# Fitting an antibody to a bacterial transcriptional regulator

The starting design is an antibody Fv that straddles two patches of its target, a bacterial transcriptional regulator.

Target sequence: MKARIGIASEELVRKYILDISGGKIKHVEGMPNIWFTSLTELSQVLTNDNIKLLNMLSHERSNSVVKLAEITDRSVEELSISIEKLTSKGFVRIEICGNEERLTAIYTSFEFLVGKELETIL

Starting design: VH: QVQLQESGAGLVKPSETLSLTCGVAGGLGILLYYSWIRQPPGKGLEWIGEIASYGRINYNPSLKSRVTISVDTSKSQFSLKLSSVTAADTAVYYCARQEFLPGSSPNFVYWGQGTLVTVSS VL: DIQMTQSPSILSASVGDRVTITCRASQSIFTELAWYQQKPGKAPTLVIYDAFNLYSGVPSRFSGTESGTEFTLTISSLQPDDFATYYCQQKYDLPLTFGQGTKLEIK

Binder residues carry H: (heavy) or L: (light), target residues have no prefix, and numbering is sequential along each chain. On the heavy side, H:L31 nestles among V65, I83 and I94, while H:Y33 hydrogen-bonds to E84. The light chain lies along the helix bearing R14, I17 and L18.

All structures and binding effects here are computed predictions, not laboratory measurements. Each round alters the template, the best design so far.

## Round 1: H:Y33N and L:F52N

What happens when asparagine replaces both rings?

Prediction: The pair is strongly deleterious. H:Y33 meets E84 in the template, and L:F52 covers I17, L18 and S21, but the variant cannot be placed reliably. Lost aromatic surface may be responsible, though neither swap can be blamed individually.

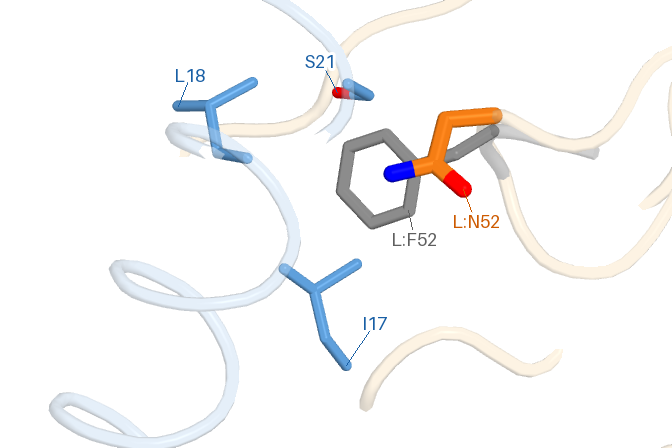
L:F52N overlaid on the template's pose, with the old side chain gray, the new one orange, and target I17, L18 and S21 blue. These views use one predicted model apiece and draw its polar contacts as dashes; the text counts only contacts that most of the models share.

## Round 2: L:F52L

Can leucine stand in for this phenylalanine?

Prediction: The swap is deleterious. Leucine keeps no lasting hold on I17, L18 or S21, the pose shifts, and the H:L28 backbone loses its hydrogen bond to N99. Hydrophobicity alone seems insufficient here.

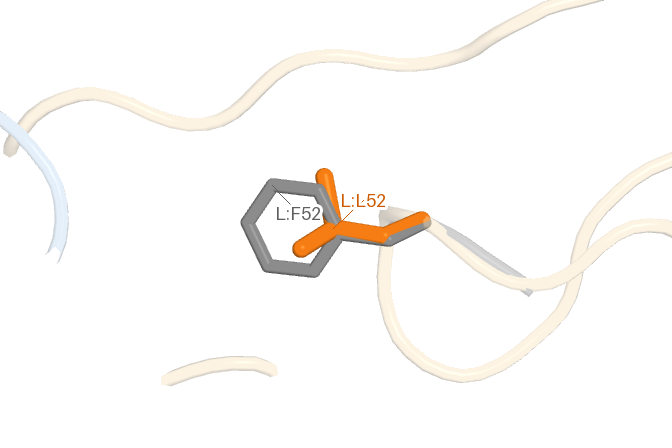
L:F52L, with the template overlaid on the new pose and no target residue near enough to draw.

## Round 3: L:T31I

How does isoleucine fare in place of threonine?

Prediction: It is beneficial and enters the template. Threonine only grazes I17, whereas isoleucine rests against R14, probably using the hydrocarbon stem of that arginine. Heavy-chain contacts also rearrange, with backbone hydrogen bonds gained at E101 and lost at N99.

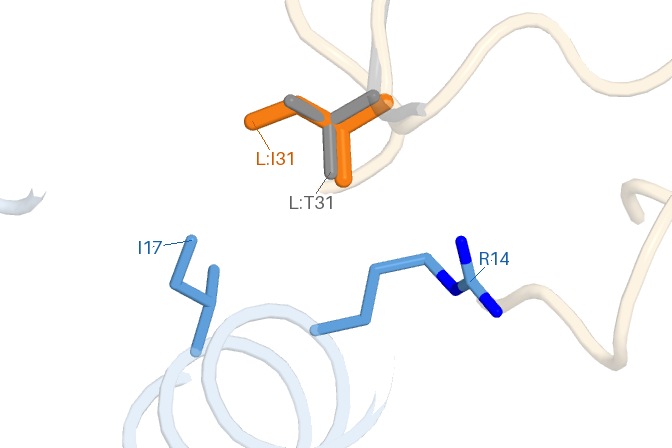
L:T31I with target R14 and I17.

## Round 4: H:F100L

What does trading a ring for leucine do in CDR-H3?

Prediction: The effect is strongly deleterious. Leucine still touches E84 and T87 but misses I94. Despite contacts gained elsewhere, reaching this nonpolar strand residue appears important.

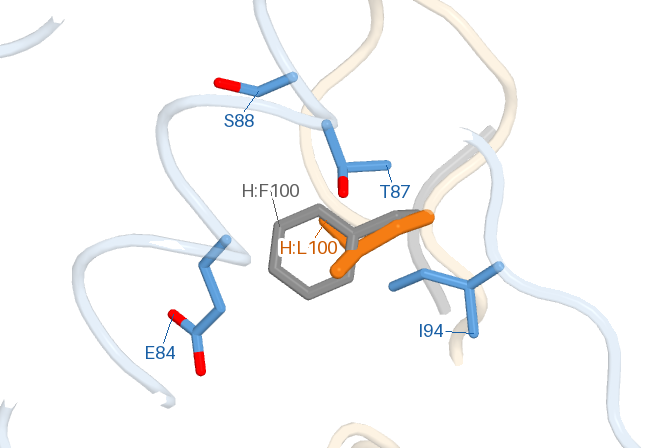
H:F100L with target E84, T87, S88 and I94.

## Round 5: H:G29N and H:I30R

How does CDR-H1 respond to more polar side chains?

Prediction: Together they are neutral, so the template stands. Where glycine merely brushes E101, H:N29 meets I96 and hydrogen-bonds to the backbone of G98 and E100. H:R30 retains V65 and forms a salt bridge with E101, while backbone bonds to E101 disappear. The gains may just offset these losses and the cost of shedding water.

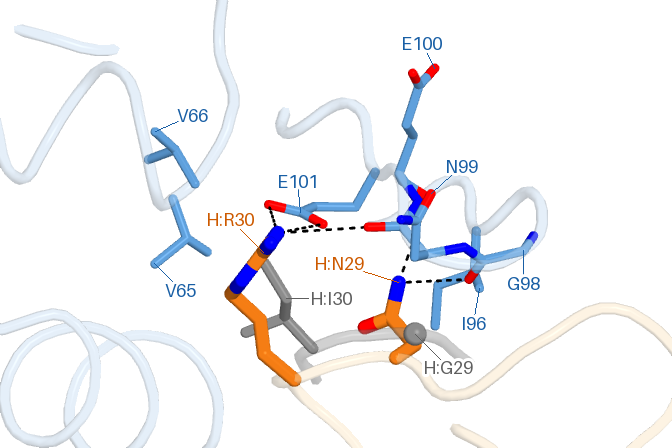
H:G29N and H:I30R with target residues including V65, I96, G98, E100 and E101.

## Round 6: H:Y54N

What follows from shortening this tyrosine to asparagine?

Prediction: The change is deleterious. Tyrosine lies against E77 and S80 and hydrogen-bonds to E84, while asparagine touches only I81. It probably cannot span the same stretch of helix, and CDR-H1 also loses backbone bonds to E101.

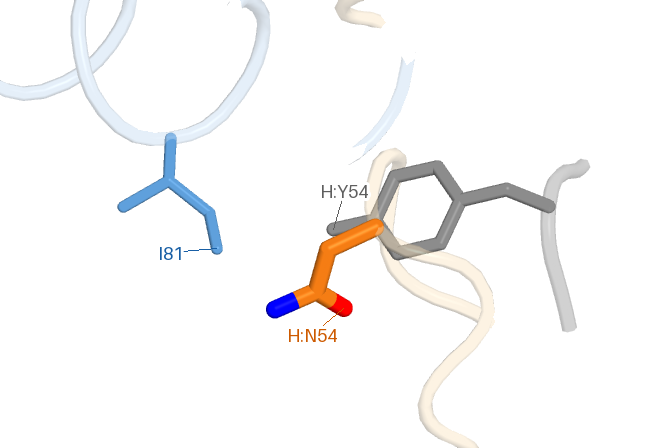
H:Y54N beside target I81, with the template overlaid on the new pose.

## Round 7: L:F30L

Does leucine suit this CDR-L1 position?

Prediction: It is strongly deleterious. Phenylalanine spreads across E10, V13 and R14, but leucine retains only R14, and neighboring L:I31 loses that arginine. The broad ring may help seat the whole loop.

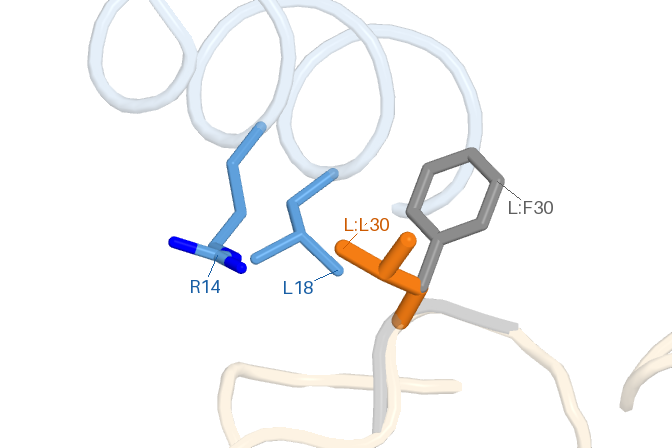
L:F30L near target R14 and L18, with the template overlaid on the new pose.

## Round 8: H:Y34L

And what of leucine for a tyrosine in CDR-H1?

Prediction: This swap is deleterious. Neither side chain consistently touches the target, so direct contacts do not explain it. H:L31 loses I83 and L:S28 loses E10 while other contacts form, hinting that the tyrosine helps position the loops.

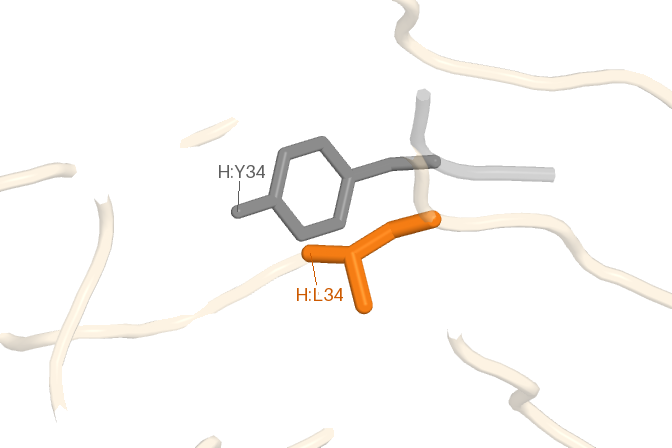
H:Y34L, with no target residue close enough to show.

## Round 9: L:F52W

What does a larger ring do here?

Prediction: Tryptophan is strongly deleterious. It keeps I17 but gives up L18 and S21, and other light-chain contacts fall away. Since leucine also fares poorly, the site seems to select for phenylalanine's shape.

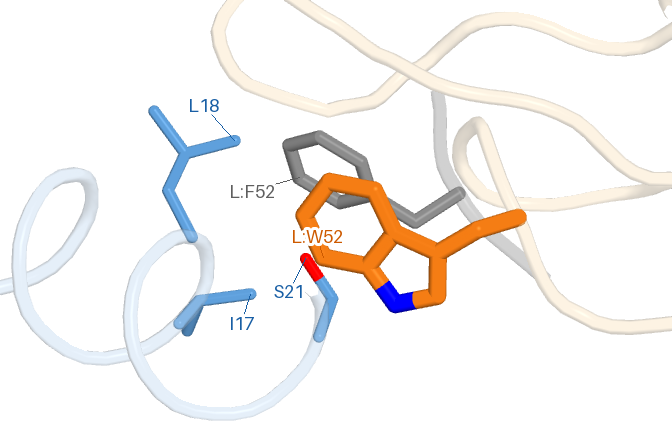
L:F52W with target I17, L18 and S21.

## Round 10: H:S104W

What if a small CDR-H3 serine becomes tryptophan?

Prediction: The result is strongly deleterious. Tryptophan reaches I17, but serine's backbone hydrogen bond with S88 is gone. E84 also loses its hydrogen bond with H:Y33 and its salt bridge with H:R56, suggesting that the added bulk unsettles this polar network.

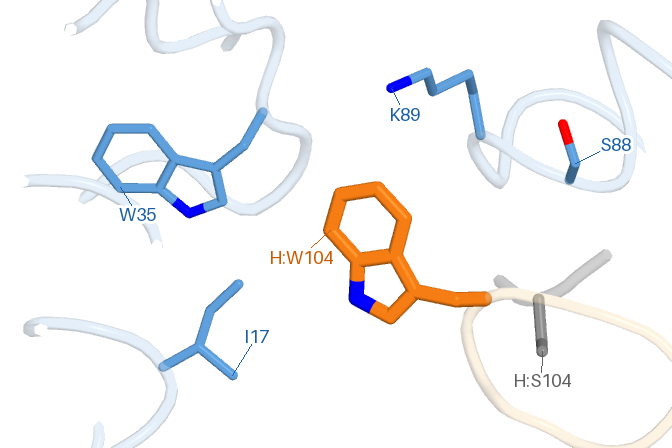
H:S104W with target I17, W35, S88 and K89.

## Round 11: H:I30Y and H:S105D

How do a new ring and a new acid perform together?

Prediction: The pair is beneficial, and both join the template. H:Y30 extends isoleucine's V65 contact to V66 and V76, plausibly covering this nonpolar patch better. H:D105 hydrogen-bonds to S88, which serine hardly reaches. Backbone bonds to E101 and S88 are lost, and each swap's share of the benefit is unknown.

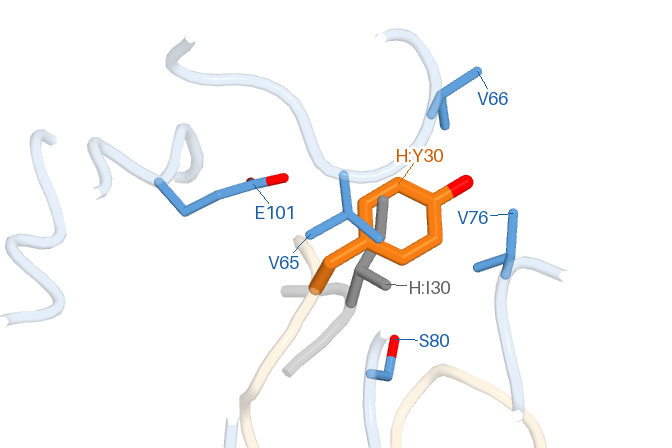
H:I30Y with target V65, V66, V76, S80 and E101.

## Round 12: H:G55E

What comes of replacing glycine with glutamate in CDR-H2?

Prediction: The swap is beneficial and is carried forward. Glycine has no stable contact, and glutamate sits near the like-charged E77, which does not explain a gain. The benefit may be indirect: H:R56 now leans on I81, H:L31 meets E84, and H:G26 forms a backbone bond with N99, although H:Y54 leaves E77.

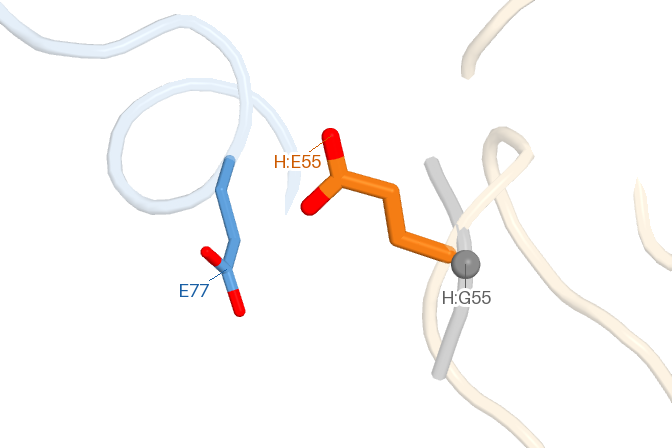
H:G55E with target E77.

## Round 13: H:Y30W and H:L32V

What if one CDR-H1 side chain grows while another shrinks?

Prediction: The combination is strongly deleterious. In the template, H:Y30 covers V65, V66 and V76, and H:L32 touches I96. The variant has no dependable pose. Crowding by tryptophan or valine's shorter reach could contribute, but their effects cannot be separated.

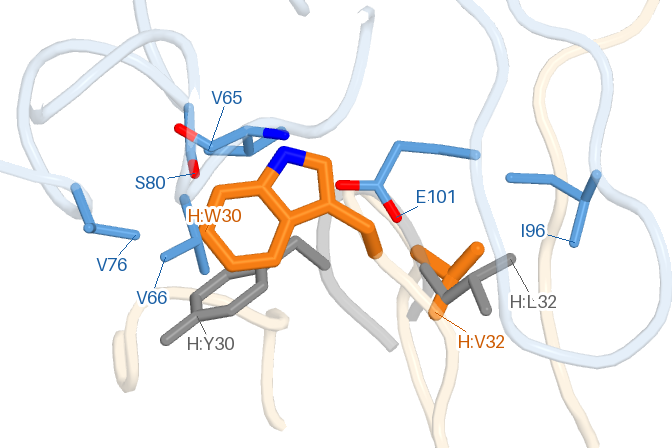
H:Y30W and H:L32V overlaid on the template's pose, with target residues including V65, V66, V76 and I96.

## Round 14: L:Y92K

How does lysine compare with tyrosine in CDR-L3?

Prediction: It is deleterious. Tyrosine both rests against R14 and hydrogen-bonds to it, while lysine finds no lasting partner. A positive charge is probably a poor neighbor for arginine.

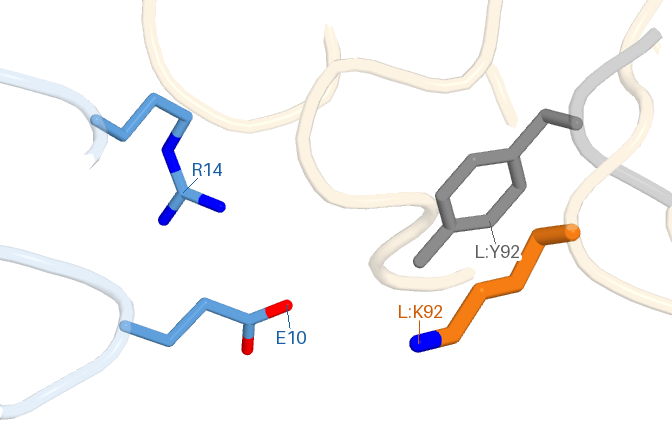
L:Y92K with target E10 and R14.

## The final design and what the target wants

The best design carries L:T31I, H:I30Y, H:S105D and H:G55E. It is predicted to be far better than the start, with a confidently modelled interface.

Final design: VH: QVQLQESGAGLVKPSETLSLTCGVAGGLGYLLYYSWIRQPPGKGLEWIGEIASYERINYNPSLKSRVTISVDTSKSQFSLKLSSVTAADTAVYYCARQEFLPGSDPNFVYWGQGTLVTVSS VL: DIQMTQSPSILSASVGDRVTITCRASQSIFIELAWYQQKPGKAPTLVIYDAFNLYSGVPSRFSGTESGTEFTLTISSLQPDDFATYYCQQKYDLPLTFGQGTKLEIK

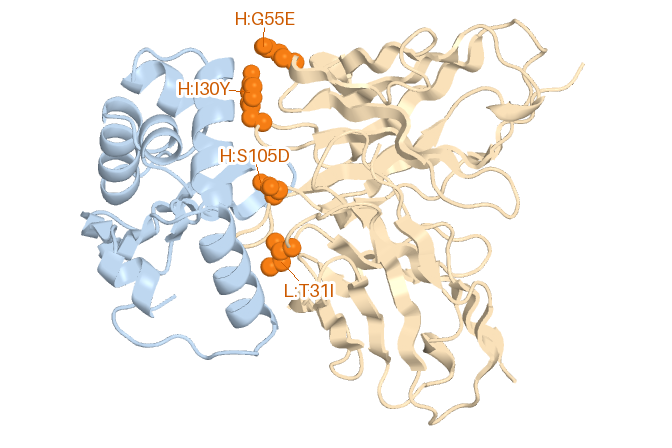
The final complex, with the target pale blue, the binder pale orange and the changed side chains as orange spheres.

On the heavy side, the predictions favor nonpolar coverage: H:L31 among V65, I83 and I94, H:F100 reaching I94, and H:Y30 over the valines, tested alongside H:D105 at S88. Polar partners H:Y33, H:S53 and H:R56 surround E84. Glutamate is favored at H:55, as is keeping H:Y34 and H:Y54, though neither tyrosine makes a steady final contact.

On the light side, they favor L:F30, L:I31 and L:F52 along the helix from R14 to G22, with L:Y92 offering R14 both a ring and a hydrogen bond.

They disfavor trimming the interface aromatics to leucine or asparagine, placing tryptophan at L:52 or H:104, and facing R14 with lysine.